Antibody edits at a helical site on RecX

A phenylalanine on a helix of the bacterial regulatory protein RecX lies against both chains of the starting antibody Fv. All structures and changes in binding described here are computed, and none is measured.

Target sequence: MKDKFKNPIPELVPDEVYIRLKEQNIIDEKAVRDYLIRKKFRELRSQKISAGDAIDYIREEYPYLQFDTIRKIVYQINKSNFS

Starting design: VH: EVKLEESGGGLVQPGGSMKLSCAASGFNFKNLDVDWVRQSPEKGLEWVAEIPIILYGVAIHYAESVKGRFTVSRDDSKSSVYLQMNSLRAEDTGIYYCSGALLPYWGQGTLVTVSA VL: QVVLTQSPGIMSASPGEKVTITCSASSSVRRVYWFQQKPGTSPKLWIYSTSNLSSGVPARFRGSGSGTSYSLTISRMEAEDAATYYCQQEGRESQTFGGGTKLEIK

HC and LC mark the antibody's heavy and light chains, each numbered sequentially. Residues without a chain label, such as that phenylalanine, F67, belong to RecX.

The first mutant changes HC A to V at position 101, LC R to L at position 30 and LC Y to I at position 33. The alanine rests on Y75 and hydrogen-bonds to R71 through its backbone, the arginine pairs with D53, and the tyrosine grazes G52 and F67. The mutant ranks worse than the start. No reliable pose emerges, so loss of the D53 salt bridge is only a possible cause.

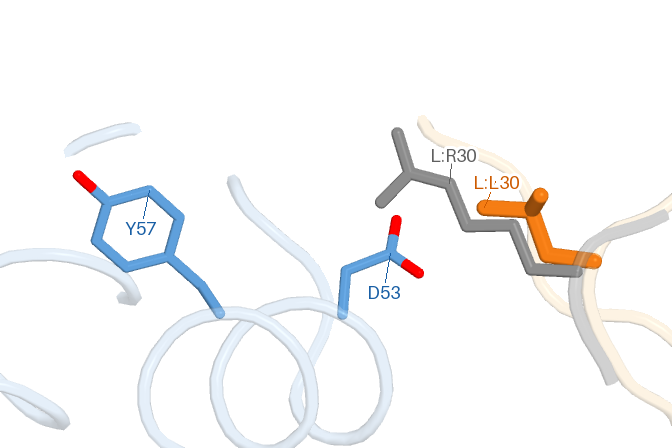
LC R to L at position 30 near D53 and Y57, with the old side chain gray, the new one orange and target residues blue. In every panel, a dashed line is a polar contact in that particular model; the text follows the consensus of the predictions, so the two can differ.

Next come HC G to Y at position 26, HC Y to Q at position 56 and LC R to H at position 31. The glycine has no lasting contact, and the tyrosine lies against F41, R42 and R45. The arginine touches G52 and F67 and forms salt bridges with D53 and D56. Computed binding goes down. The pose is uncertain, but a mostly neutral histidine would probably pair poorly with those aspartates.

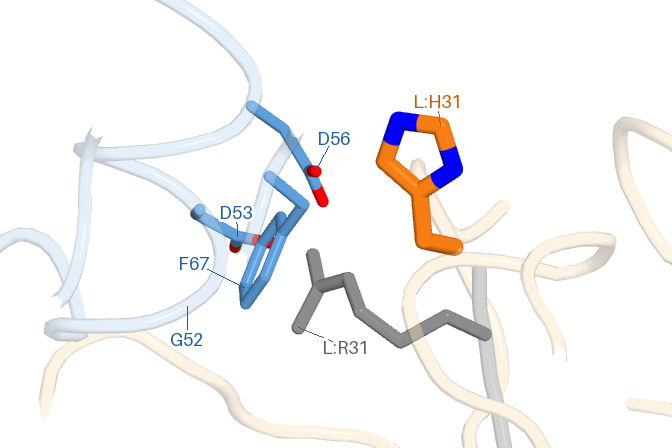
LC R to H at position 31, with D53, D56 and F67.

LC R to L at position 31 edits the same arginine, alongside HC N to R at position 31 and HC Y to F at position 105. The asparagine hydrogen-bonds to Q76, and the tyrosine brushes I77. This mutant ranks worse. It too lacks a dependable pose; losing the charge of LC R31 is a shared suspect, though never isolated.

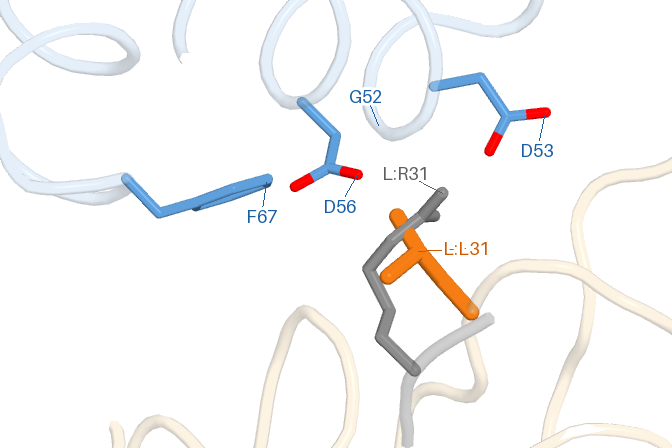
LC R to L at position 31, with D53, D56 and F67.

A single edit, HC P to Y at position 52, replaces a proline that just reaches R45. Computed binding goes up, making this the current lead. The tyrosine lies against R45 and hydrogen-bonds to its backbone. HC D33 and HC E50 lose their R45 salt bridges, while HC D33 and HC I53 engage R42. The larger ring probably helps by covering the arginine's long side chain.

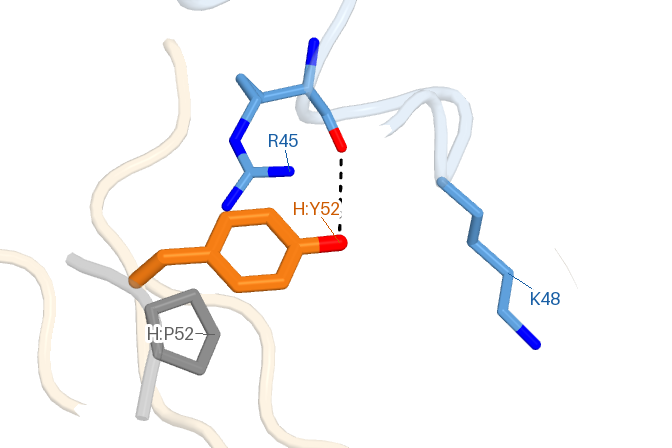
HC P to Y at position 52, with R45 and K48.

On that lead go HC I to L at position 54, LC Y to M at position 33 and LC Y to N at position 48. The isoleucine touches R45 and S46, LC Y33 skims G52 and F67, and LC Y48 meets F67, D68 and R71. The ranking is about the same. Leucine keeps S46, methionine packs against F67, and asparagine preserves a hydrogen bond to D68, so gains and losses may cancel.

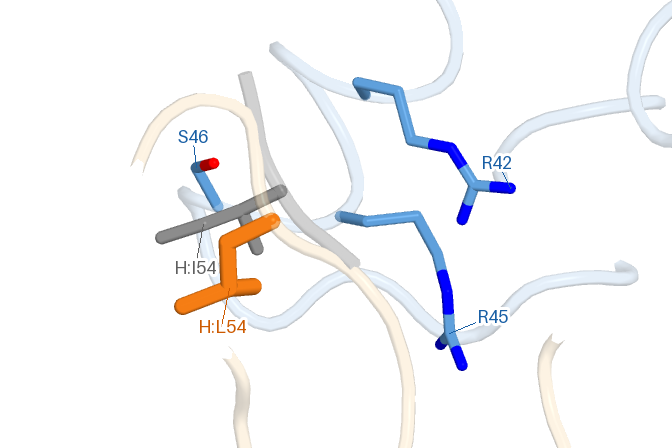
HC I to L at position 54, with R42, R45 and S46.

Another mutant combines HC edits D to N at position 33, E to T at position 50 and I to P at position 53. The aspartate bonds to R42 and Y75, the glutamate grazes R45, and the isoleucine's backbone hydrogen-bonds to R42. Computed binding goes down sharply. No trustworthy pose results, though removing acids near arginines and constraining the loop with proline could both hurt.

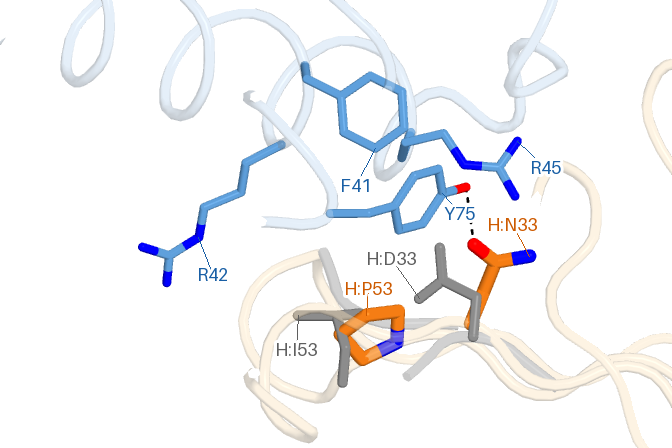
HC D to N at position 33 and I to P at position 53, with R42, R45 and Y75.

HC E to Y at position 50 alone replaces the glutamate at the fringe of R45. It ranks worse. The tyrosine finds no stable partner, and contacts shift elsewhere. Even a loosely placed acid may usefully offset the positive charge of R45.

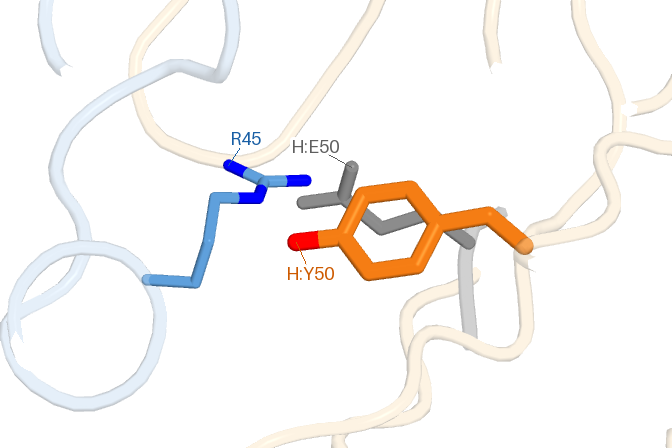
HC E to Y at position 50, beside R45.

The HC next takes I to L at position 53, I to T at position 54 and L to T at position 103. The isoleucines cover R42, R45 and S46, and the leucine touches Y75 and I77. Computed binding hardly moves. The backbone bond to R42 survives, and HC T54 keeps R45 and S46. HC T103 loses contact, perhaps offset by a salt bridge from HC D33 to R45.

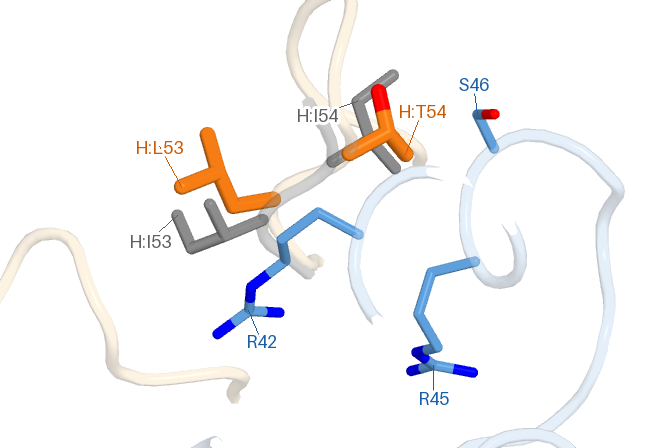
HC I to T at position 54 and I to L at position 53, with R42, R45 and S46.

HC G to P at position 26 accompanies HC D to E at position 33. The glycine brushes N81, while the aspartate bonds to R42 and Y75. The pair ranks worse. Glutamate keeps Y75 but pairs with R45 instead of R42, and HC I53 loses its backbone bond to R42. Side-chain length may matter here, although the proline could contribute.

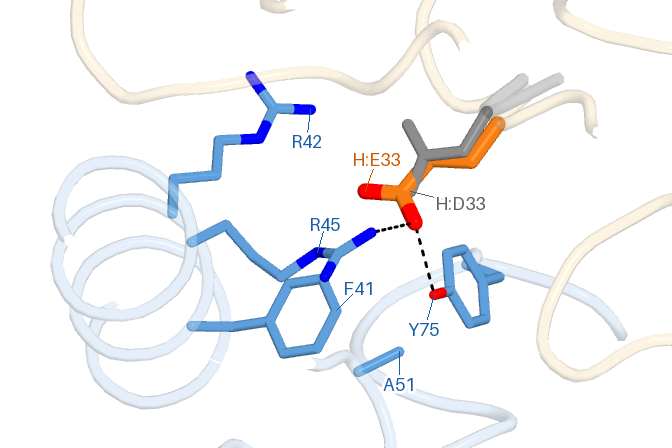
HC D to E at position 33, with R42, R45 and Y75.

HC K to W at position 30 and HC I to N at position 54 replace a lysine without lasting contact and the isoleucine on R45 and S46. The mutant ranks better and becomes the current lead. Tryptophan finds no steady partner and asparagine touches only S46, but HC D33 and HC E50 regain salt bridges to R45, suggesting an indirect benefit.

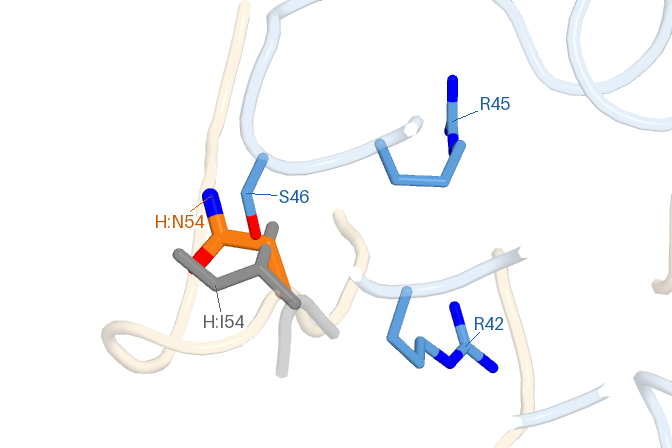
HC I to N at position 54, with R42, R45 and S46.

HC A to I at position 101 comes with HC Y to W at position 105. The alanine sits on Y75 with its backbone bonded to R71, and the tyrosine touches I77. The result ranks far worse. Tryptophan retains I77, whereas isoleucine loses the alanine's contacts, suggesting that a branched side chain fits poorly there.

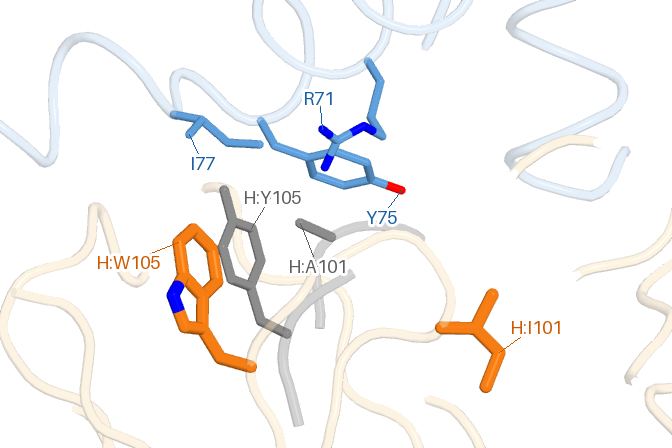
HC Y to W at position 105 and A to I at position 101, with R71, Y75 and I77.

The next edits are HC L to E at position 102 and LC S to D at position 49. Both old residues touch F67, and the leucine also meets A51 and R71. Computed binding goes down steeply. Glutamate gains hydrogen bonds but leaves F67, and aspartate sits near D56. Lost nonpolar packing and like-charge repulsion are both plausible causes.

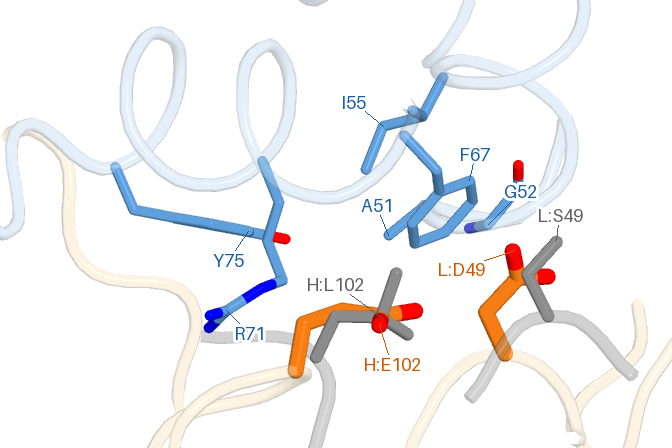
HC L to E at position 102 and LC S to D at position 49, with A51, F67, R71 and Y75.

HC D to L at position 33 replaces an aspartate that now pairs with R42 and R45 and hydrogen-bonds to Y75. This lone edit ranks far worse. Only packing against Y75 remains, which argues that the acid's polar bonds are what this position contributes.

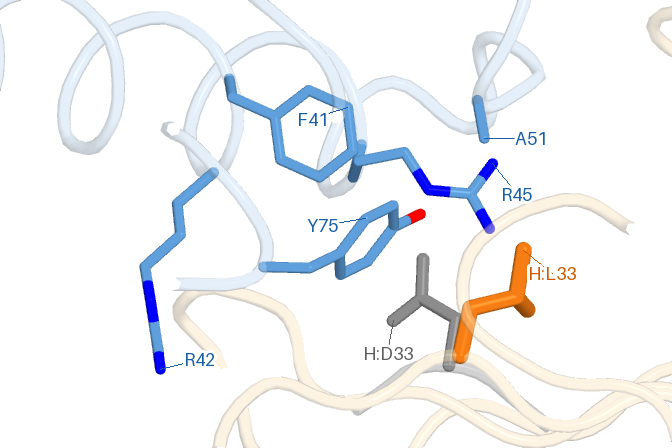
HC D to L at position 33, with R42, R45 and Y75.

HC N to I at position 54 and HC Y to N at position 56 join LC E to D at position 90. Both HC residues touch S46, and the glutamate hydrogen-bonds to S50 and the G52 backbone. Computed binding goes down. Isoleucine adds R45, HC N56 loses contact, and aspartate holds S50 but not G52. The shorter reach of HC N56 or LC D90 may be responsible.

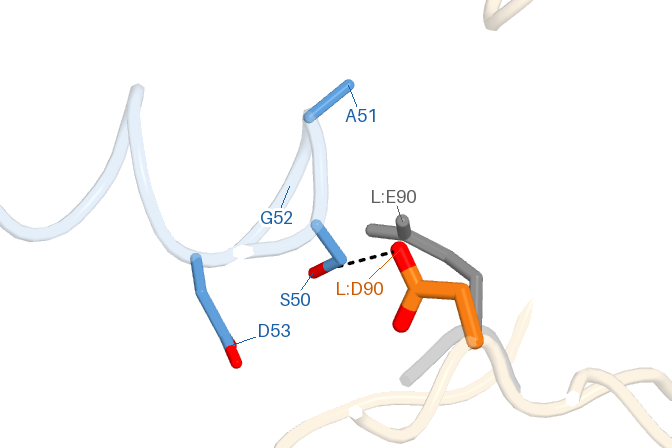
LC E to D at position 90, with S50, G52 and D53.

HC N to T at position 54 and HC L to N at position 102 alter the residue on S46 and the one against A51, F67 and R71. This combination ranks worse. Threonine reaches R45 and S46, but HC N102 only skims its neighbors, again suggesting that this patch prefers a nonpolar partner.

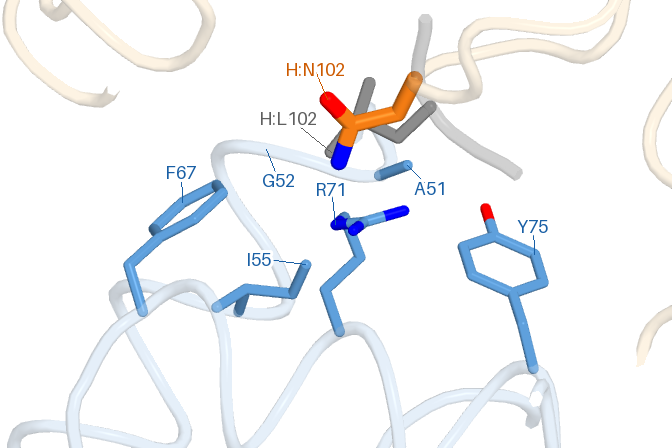
HC L to N at position 102, with A51, I55, F67 and R71.

HC N to E at position 54 is paired with LC R to N at position 92. The old residues respectively touch S46 and graze K48, I49 and S50. Computed binding is essentially unchanged. Glutamate stays on S46 and LC N92 bonds to the S50 backbone, perhaps balancing a lost salt bridge between HC D33 and R45.

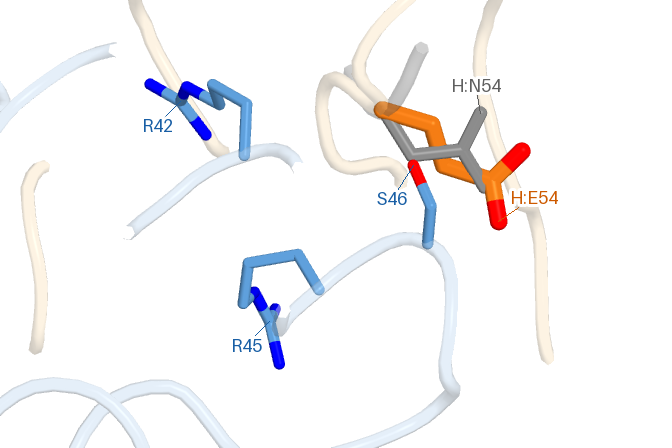
HC N to E at position 54, with R42, R45 and S46.

Two HC reversions, W to K at position 30 and N to I at position 54, accompany HC P to A at position 104. The tryptophan has no steady partner, the asparagine touches S46, and the proline rests on R71. Computed binding goes up, and this becomes the current lead. Isoleucine regains R45, while alanine scarcely reaches R71. Only the alanine separates this mutant from the earlier lead that introduced HC Y52, so it probably supplies the gain, though the contacts do not explain how.

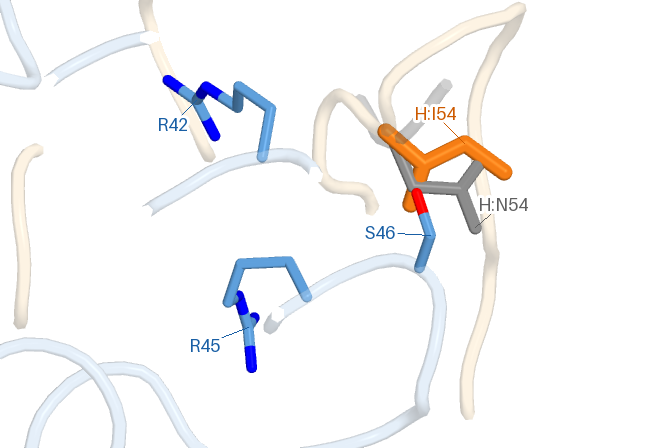
HC N to I at position 54, with R42, R45 and S46.

The HC then takes D to Y at position 33, E to Q at position 50 and L to W at position 102. The acids pair with R42 and R45 respectively, and the leucine lies against A51 and F67. The mutant ranks far worse. Tyrosine hydrogen-bonds to R45, glutamine disengages, and tryptophan spreads over a wider patch. The added packing apparently cannot make up for the lost salt bridges, and the bulk may itself hurt.

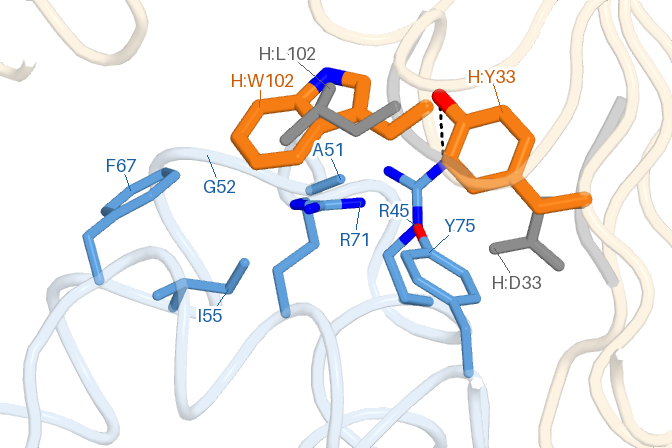
HC L to W at position 102 and D to Y at position 33, with R45, F67, R71 and Y75.

The best design overall carries HC P to Y at position 52 and HC P to A at position 104. It ranks far better than the start, and its interface is predicted with confidence.

Final design: VH: EVKLEESGGGLVQPGGSMKLSCAASGFNFKNLDVDWVRQSPEKGLEWVAEIYIILYGVAIHYAESVKGRFTVSRDDSKSSVYLQMNSLRAEDTGIYYCSGALLAYWGQGTLVTVSA VL: QVVLTQSPGIMSASPGEKVTITCSASSSVRRVYWFQQKPGTSPKLWIYSTSNLSSGVPARFRGSGSGTSYSLTISRMEAEDAATYYCQQEGRESQTFGGGTKLEIK

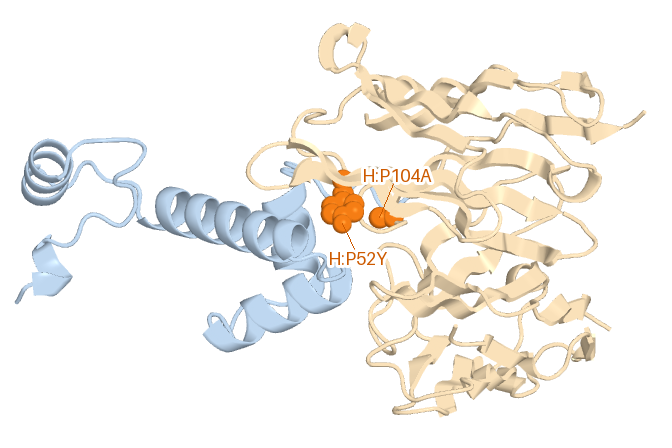
The final complex, with RecX pale blue, the antibody pale orange and side chains that differ from the start as orange spheres.

The predictions favor acids facing R42 and R45, with aspartate at HC 33 and glutamate at HC 50, and a tyrosine at HC 52 lying against R45. Single edits support each choice. Combined edits suggest, less firmly, a small alanine at HC 101 against Y75 and a nonpolar leucine at HC 102 against A51 and F67. They also point to arginines at LC 30 and LC 31 facing the acidic patch of D53 and D56, and glutamate at LC 90 reaching S50 and G52. Alanine appears preferable to proline at HC 104, while HC 54 accepts varied side chains.

By the same predictions, the things to avoid are removing those paired charges, enlarging HC 101, making HC 102 polar and placing an acid beside D56.